# Mutants of a minibinder against an Actinomycetes SIP domain-containing protein

Target sequence: MDRTASTYLADVRSSALLTPHLRRIVLEVEGDYESSGIADEWFRIFLPSPAGESAVLPVSQGKGWSFPDGVPREGRWYSIREYAAPLLTVDIVVHEGGAAAEWARATQPGERIAISGPDGRYGADQPTDWELIAADLTGLPAALRILSELPAGKPAVALLEVPGPEDEQTLEVGDDVEVRWIHNPQHGHGASVLPEAVRSMEWRDGTPYVWMSAEAAATRDVRGYVRREKRVPNGCADVVGYWSLRRNTAR

Starting binder, 64 residues: MPLDDIEASEIWMITNAVLNEADTEDLSELYDMVVARRESLGGFTEETLALITEVFNEYYGDDN

The predicted pose of the binder on its target:
Amino acid sequence: MDRTASTYLADVRSSALLTPHLRRIVLEVEGDYESSGIADEWFRIFLPSPAGESAVLPVSQGKGWSFPDGVPREGRWYSIREYAAPLLTVDIVVHEGGAAAEWARATQPGERIAISGPDGRYGADQPTDWELIAADLTGLPAALRILSELPAGKPAVALLEVPGPEDEQTLEVGDDVEVRWIHNPQHGHGASVLPEAVRSMEWRDGTPYVWMSAEAAATRDVRGYVRREKRVPNGCADVVGYWSLRRNTAR
Amino acid sequence: MPLDDIEASEIWMITNAVLNEADTEDLSELYDMVVARRESLGGFTEETLALITEVFNEYYGDDN
């Protein structure tokens, strides 16, 4: 399950707003970096520090990381929105007070950072008849990649919670994929509406694969519903908290 | 100091893995599984346990 941690240097190629609440960063990754092939794959960005040396790779220390220059760096997990070697695209939520959000806004082409190799979880352990893909703004990059990589003809329902209509993105999906954009202006400050949306939707026949990435309380709520009420097998559900309202409120 | 955010994120990932893998819904058993998995990786201290409790309560908090 855990993979040997690998780290790579990457060069910022671009940073620009994609939507009002997502900033797209394109990184050029050095070395033999490879995608895991898993649609929700993620990686860690080691945020640079003003006190530290540029372009310094960490060394793994059990579960922790250290840097040869002795300066700690914060690490943040992000979805790999797209990897087309050697370019890695990451979409970062825009909000006040976040170290990663601040870095993303301030960075310029040519800055070098350390990143980790990928890991991912998406995929049922058995065949499924359709997929339920649910995400708030933080899970949206992974959800959109999942939808773009669905096998031809795979039925799916996507419930995508964003602050407002300007945060919607255009996506190409098959005829059997239903996409529902849900607007919640209280994202980051109030409860997700995804649990209600999951309960109120019309569930299709057969066994679904349920993938959800969103705020922790919302994912806990939906995981319980999916397992206890809908009886979805554990191997057919990946319901993961990407952030916590209690932990990350208004920062 | 140097690894606080990194360690919390690792515990968050361990919690996700346990919640997705376990067959039980018993919170006490799930908590023990998170602790055991983190202990197996070494560098376990009282501060580690406090952080696991904090992360677990934020992630899995059941307001019965």

The site on the SIP domain-containing protein combined nonpolar strand residues, including Trp42, Trp77 and Val240, with many surrounding arginines. Helix 1 of the starting binder laid Trp12, Met13 and Asn16 across it, while helix 3 met target Arg220, Arg223, Arg246 and Arg247. All structures here were modeled, and every effect on binding is a prediction rather than a measurement.

## 1. Trp12Asn

Binder Trp12, in helix 1, rested against target Ala216, Gly241, Trp243 and Ser244 and hydrogen-bonded to the Gly241 backbone. The predicted effect of Trp12Asn was to reduce binding sharply relative to the start. The mutant could not be placed reliably, probably because asparagine is too small to fill the space of the indole ring.

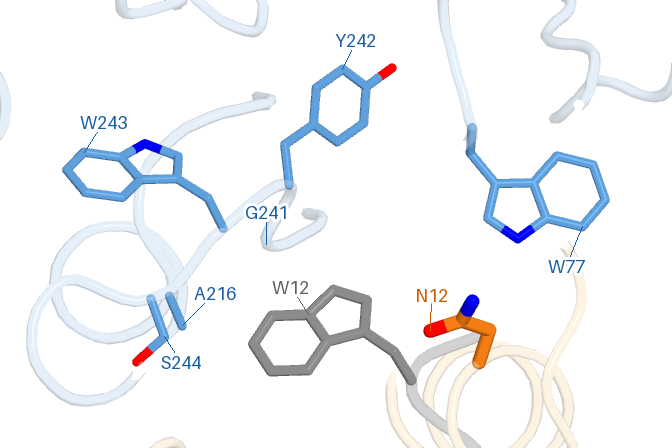
Trp12Asn on the earlier pose near target Ala216, Gly241 and Trp243, with the old side chain gray, the new one orange and target residues blue. Each close-up shows one of several predicted models, with close polar atoms joined by dashes; the text counts only contacts that most of the models share.

## 2. Glu54Val and Glu58Lys

In binder helix 3, Glu54 formed a salt bridge with target Arg247, while Glu58 hydrogen-bonded to target Ser244 and touched Arg246. With Glu54Val and Glu58Lys, the modeled association seemed to deteriorate greatly. No dependable pose emerged. Losing two acids beside arginines was a likely cause, though this pair alone could not apportion the damage.

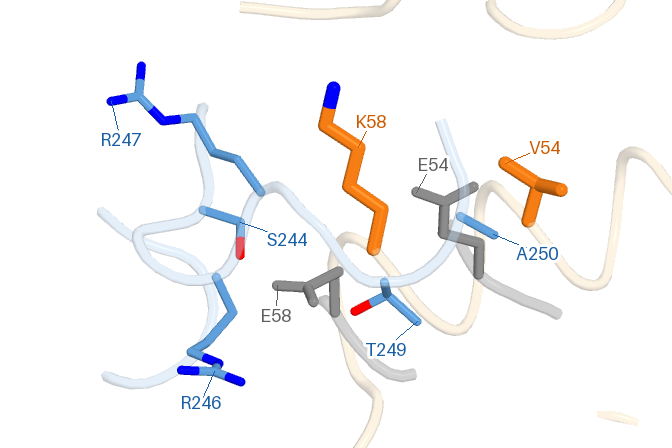
Glu54Val and Glu58Lys near target Ser244, Arg246 and Arg247.

## 3. Glu58Lys

This mutant changed only Glu58, the partner of target Ser244, and kept binder Glu54. Given Glu58Lys, binding was expected to be much diminished from the start. The pose was again uncertain. This mutation sufficed for a large loss, plausibly by removing a hydrogen bond acceptor and placing positive charge near target Arg246.

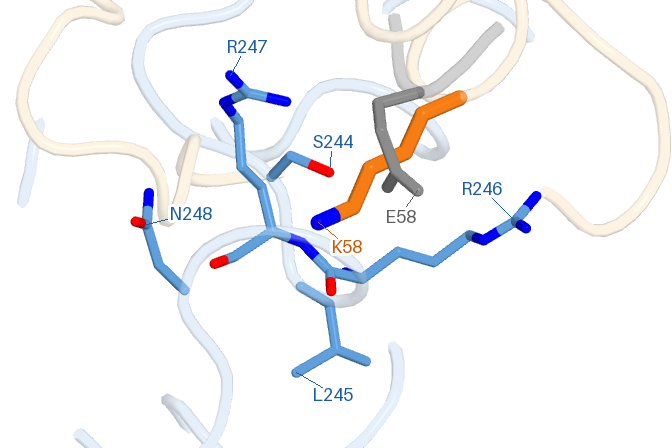
Glu58Lys on the earlier pose, near target Ser244, Arg246 and Arg247.

## 4. Glu54Phe

Glu54Phe put an aromatic ring in place of the acid paired with target Arg247. The mutant was predicted to be a weaker binder than the start. Its contacts could not be assigned, but the result suggested that a ring was no substitute for the salt bridge.

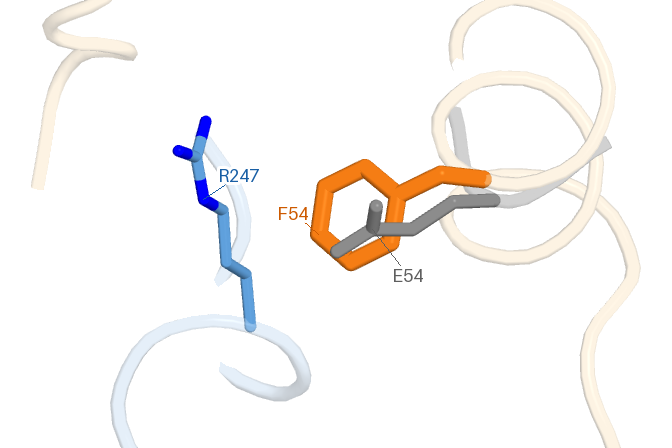
Glu54Phe beside target Arg247.

## 5. Glu54Lys

Glu54Lys reversed the charge facing target Arg247. Its computed effect was to reduce binding, and the start remained the best design so far. No reliable pose was found. Since neutral phenylalanine also lost ground, the missing acid may have mattered more than added repulsion.

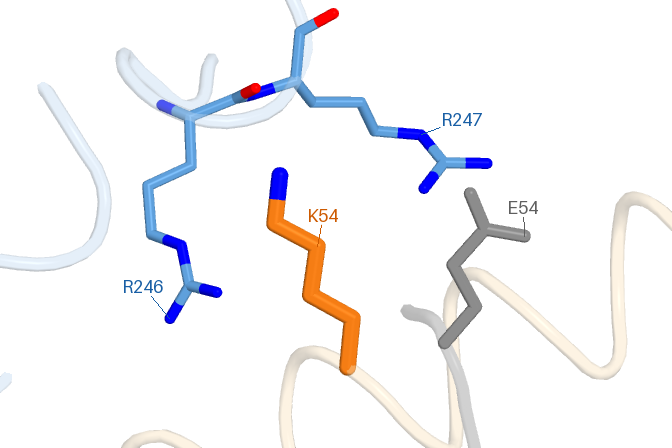
Glu54Lys on the earlier pose, near target Arg246 and Arg247.

## 6. Leu3Tyr

Leu3, in the binder's N-terminal loop, only grazed target Gly64, Trp65 and Ser66. With Leu3Tyr, the predicted association seemed to improve, and the mutation was carried forward. Tyr3 lay against target Arg247, while binder Met1 gained contact with target Trp77 and backbone hydrogen bonds to Arg76 and Tyr242. Aromatic rings pack well on arginine, which may have helped seat the terminus in a new position.

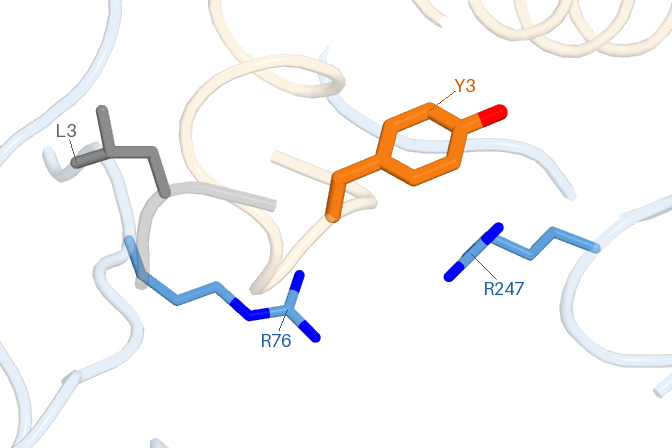
Leu3Tyr near target Arg76 and Arg247, with the old binder laid onto the new pose.

## 7. Glu7Ser

Binder Glu7, early in helix 1, leaned on target Lys63. Given Glu7Ser, expected binding fell far below that of the Tyr3 design. The mutant had no trustworthy pose. Short, neutral serine presumably lacked both the reach and the charge to engage this basic surface.

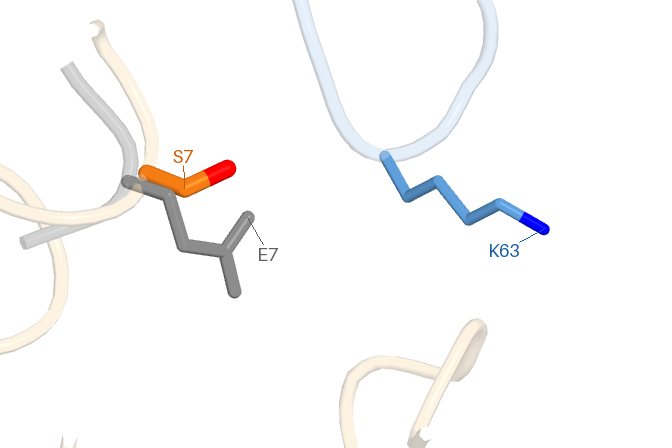
Glu7Ser beside target Lys63.

## 8. Asn16Phe and Leu19Ala

In binder helix 1, Asn16 touched target Val240 and hydrogen-bonded to the Gly241 backbone. Binder Leu19 lay against target Arg223, its backbone bonded to Arg227. The mutant with Asn16Phe and Leu19Ala was a stronger predicted binder than the best design so far, and both mutations were kept.

Phe16 covered target Val240 and Gly241, and Ala19 retained the bond to Arg227. Binder Asp5 and Ile6 picked up target Arg73, while binder Arg38 left target Lys63. Better nonpolar packing may have outweighed the lost hydrogen bond, although the two mutations arrived together.

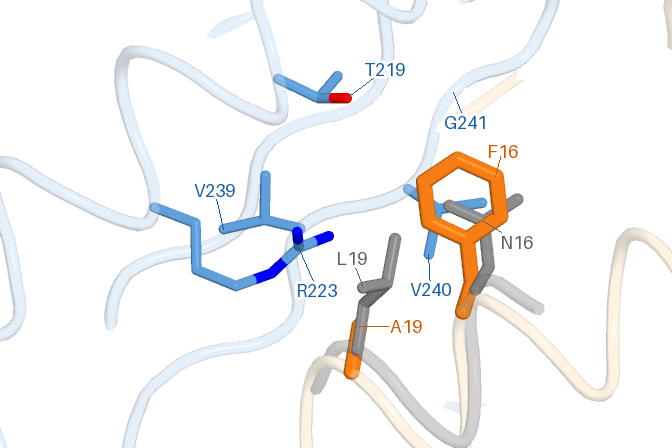
Asn16Phe and Leu19Ala near target Arg223, Val240 and Gly241.

## 9. Ala19Lys and Glu21His

At the end of binder helix 1, Ala19 held its backbone bond to target Arg227, and Glu21 brushed target Arg227 and Asn234. Together, Ala19Lys and Glu21His were predicted to reduce binding greatly. The binder took a different pose, with no stable partner for Lys19 and with His21 against target Met1 and Asp2. A more positive charge near target Arg223 and Arg227 may have displaced it.

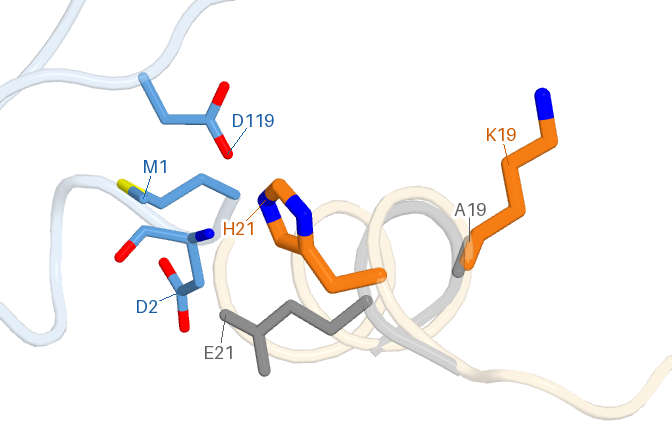
Ala19Lys and Glu21His with target Met1, Asp2 and Asp119, the old binder laid onto the new pose.

## 10. Glu21Thr

This mutant altered only binder Glu21, which lay marginally against target Arg227 and Asn234. With Glu21Thr, the modeled association seemed to deteriorate severely, and no clear pose remained. Such faint contacts did not explain the loss, though reduced negative charge could have contributed.

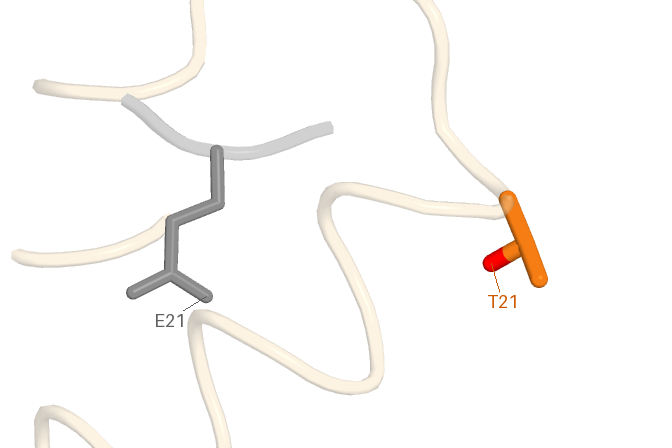
Glu21Thr on the earlier pose, with no target residue close enough to draw.

## 11. Asn57Val

Binder Asn57, in helix 3, hydrogen-bonded through its backbone to target Arg246. Given Asn57Val, binding was expected to be diminished. Val57 scarcely reached Arg246, and binder Asp5 lost its salt bridge to target Arg73. The β-branched valine may have disturbed the helix end and shifted its backbone.

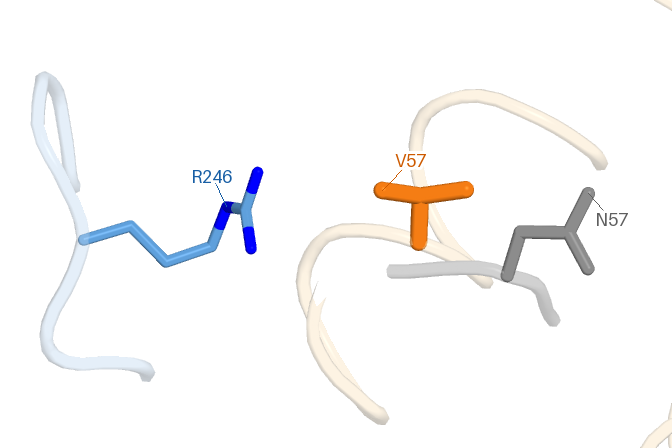
Asn57Val beside target Arg246.

## 12. Asp5Ser and Glu54Lys

In the best design so far, loop residue Asp5 formed a salt bridge with target Arg73, while Glu54 only skimmed target Arg247. The mutant with Asp5Ser and Glu54Lys was a far weaker predicted binder, without a credible pose. Poorer charge complementarity was the likely reason. Glu54Lys had already been unfavorable alone, so the share due to Asp5Ser was unclear.

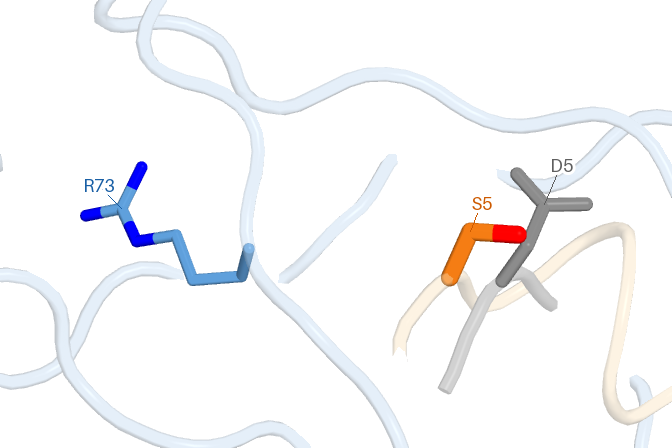
Asp5Ser beside target Arg73.

## 13. Ala19Leu

Ala19Leu restored the starting residue where the binder's backbone bonded to target Arg227, leaving binder Phe16 in place. The computed effect was a large reduction in binding, with no settled pose. Leucine had been accommodated alongside Asn16, so it may have crowded the bulkier Phe16, one helical turn away. Ala19 therefore appeared important to the gain in mutant 8.

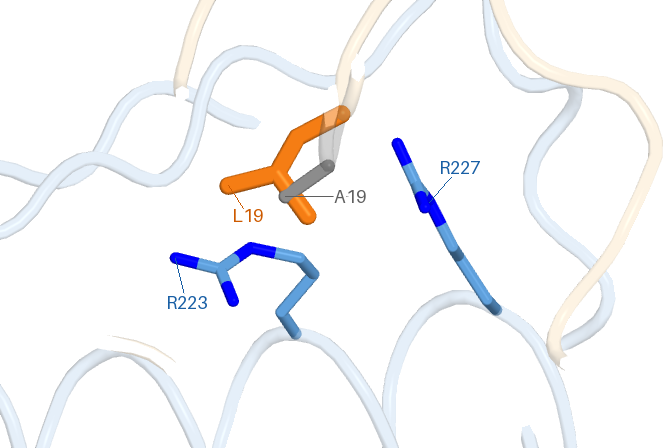
Ala19Leu near target Arg223 and Arg227.

## 14. Ala17Glu

Binder Ala17, in helix 1, made only glancing contact with target Arg121. With Ala17Glu, the predicted association seemed to improve, and this became the best design so far. Glu17 formed a salt bridge with Arg121, the probable source of the gain. Elsewhere, binder Asp4 met target Arg76, and binder Asp5 lost its bridge to target Arg73.

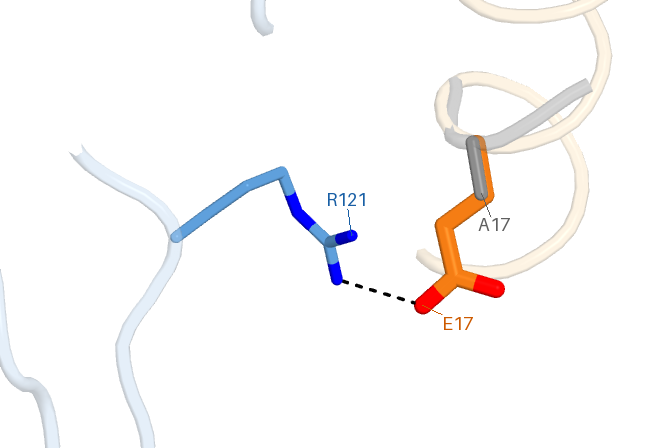
Ala17Glu beside target Arg121.

## 15. Asp62Ile

Asp62, in the binder's C-terminal tail, hardly contacted target Arg246. Given Asp62Ile, expected binding was essentially unaltered, and the mutation was not kept. Ile62 was equally peripheral, which probably explained the tolerance, although binder Trp12, Ala19 and Glu21 lost contacts with target Gly241, Arg223 and Asn234, respectively.

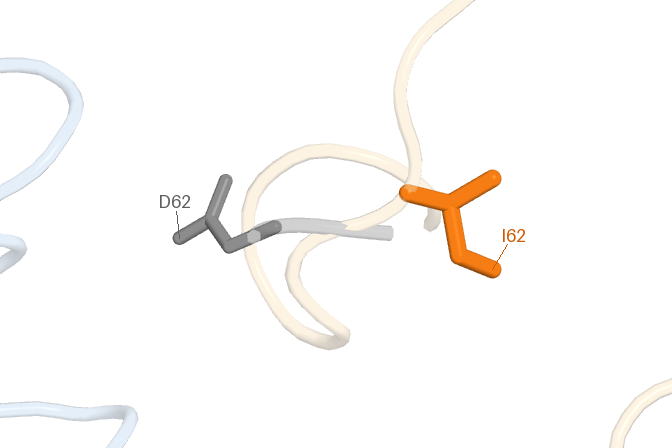
Asp62Ile with the old binder laid onto the new pose and no target residue close enough to draw.

## The best design and what the target favors

The best design overall was mutant 14: MPYDDIEASEIWMITFEVANEADTEDLSELYDMVVARRESLGGFTEETLALITEVFNEYYGDDN

It carried Leu3Tyr, Asn16Phe, Ala17Glu and Leu19Ala. Its interface was modeled with confidence, and its predicted binding was far better than that of the start.

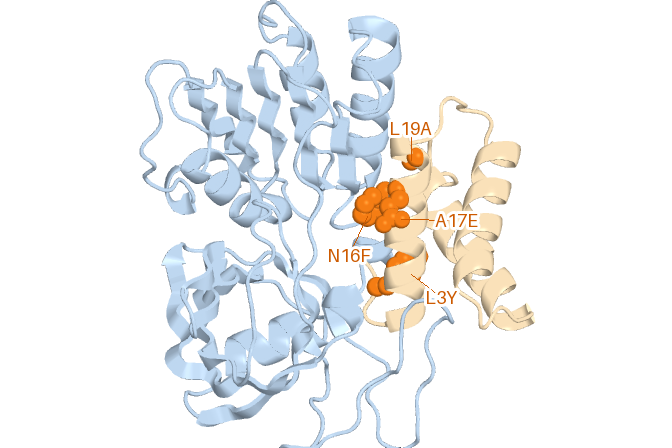
The final complex, with the target pale blue, the binder pale orange and side chains that differ from the start as orange spheres.

The predictions favored large aromatic side chains on helix 1, with Trp12 against target Ala216 and Gly241, and Phe16 on target Val240 when paired with a small residue at binder position 19. Tyrosine suited binder position 3, next to target Arg247.

Around these, they favored acids on the binder: Glu17 for target Arg121, Glu54 for Arg247 and Glu58 for Ser244. Binder Glu7 and Glu21 were also worth keeping, despite their modest contacts. The changes to avoid were shrinking Trp12, putting leucine at 19 beside Phe16, placing valine at 57, and trading interface acids for neutral or basic residues against this arginine-rich surface.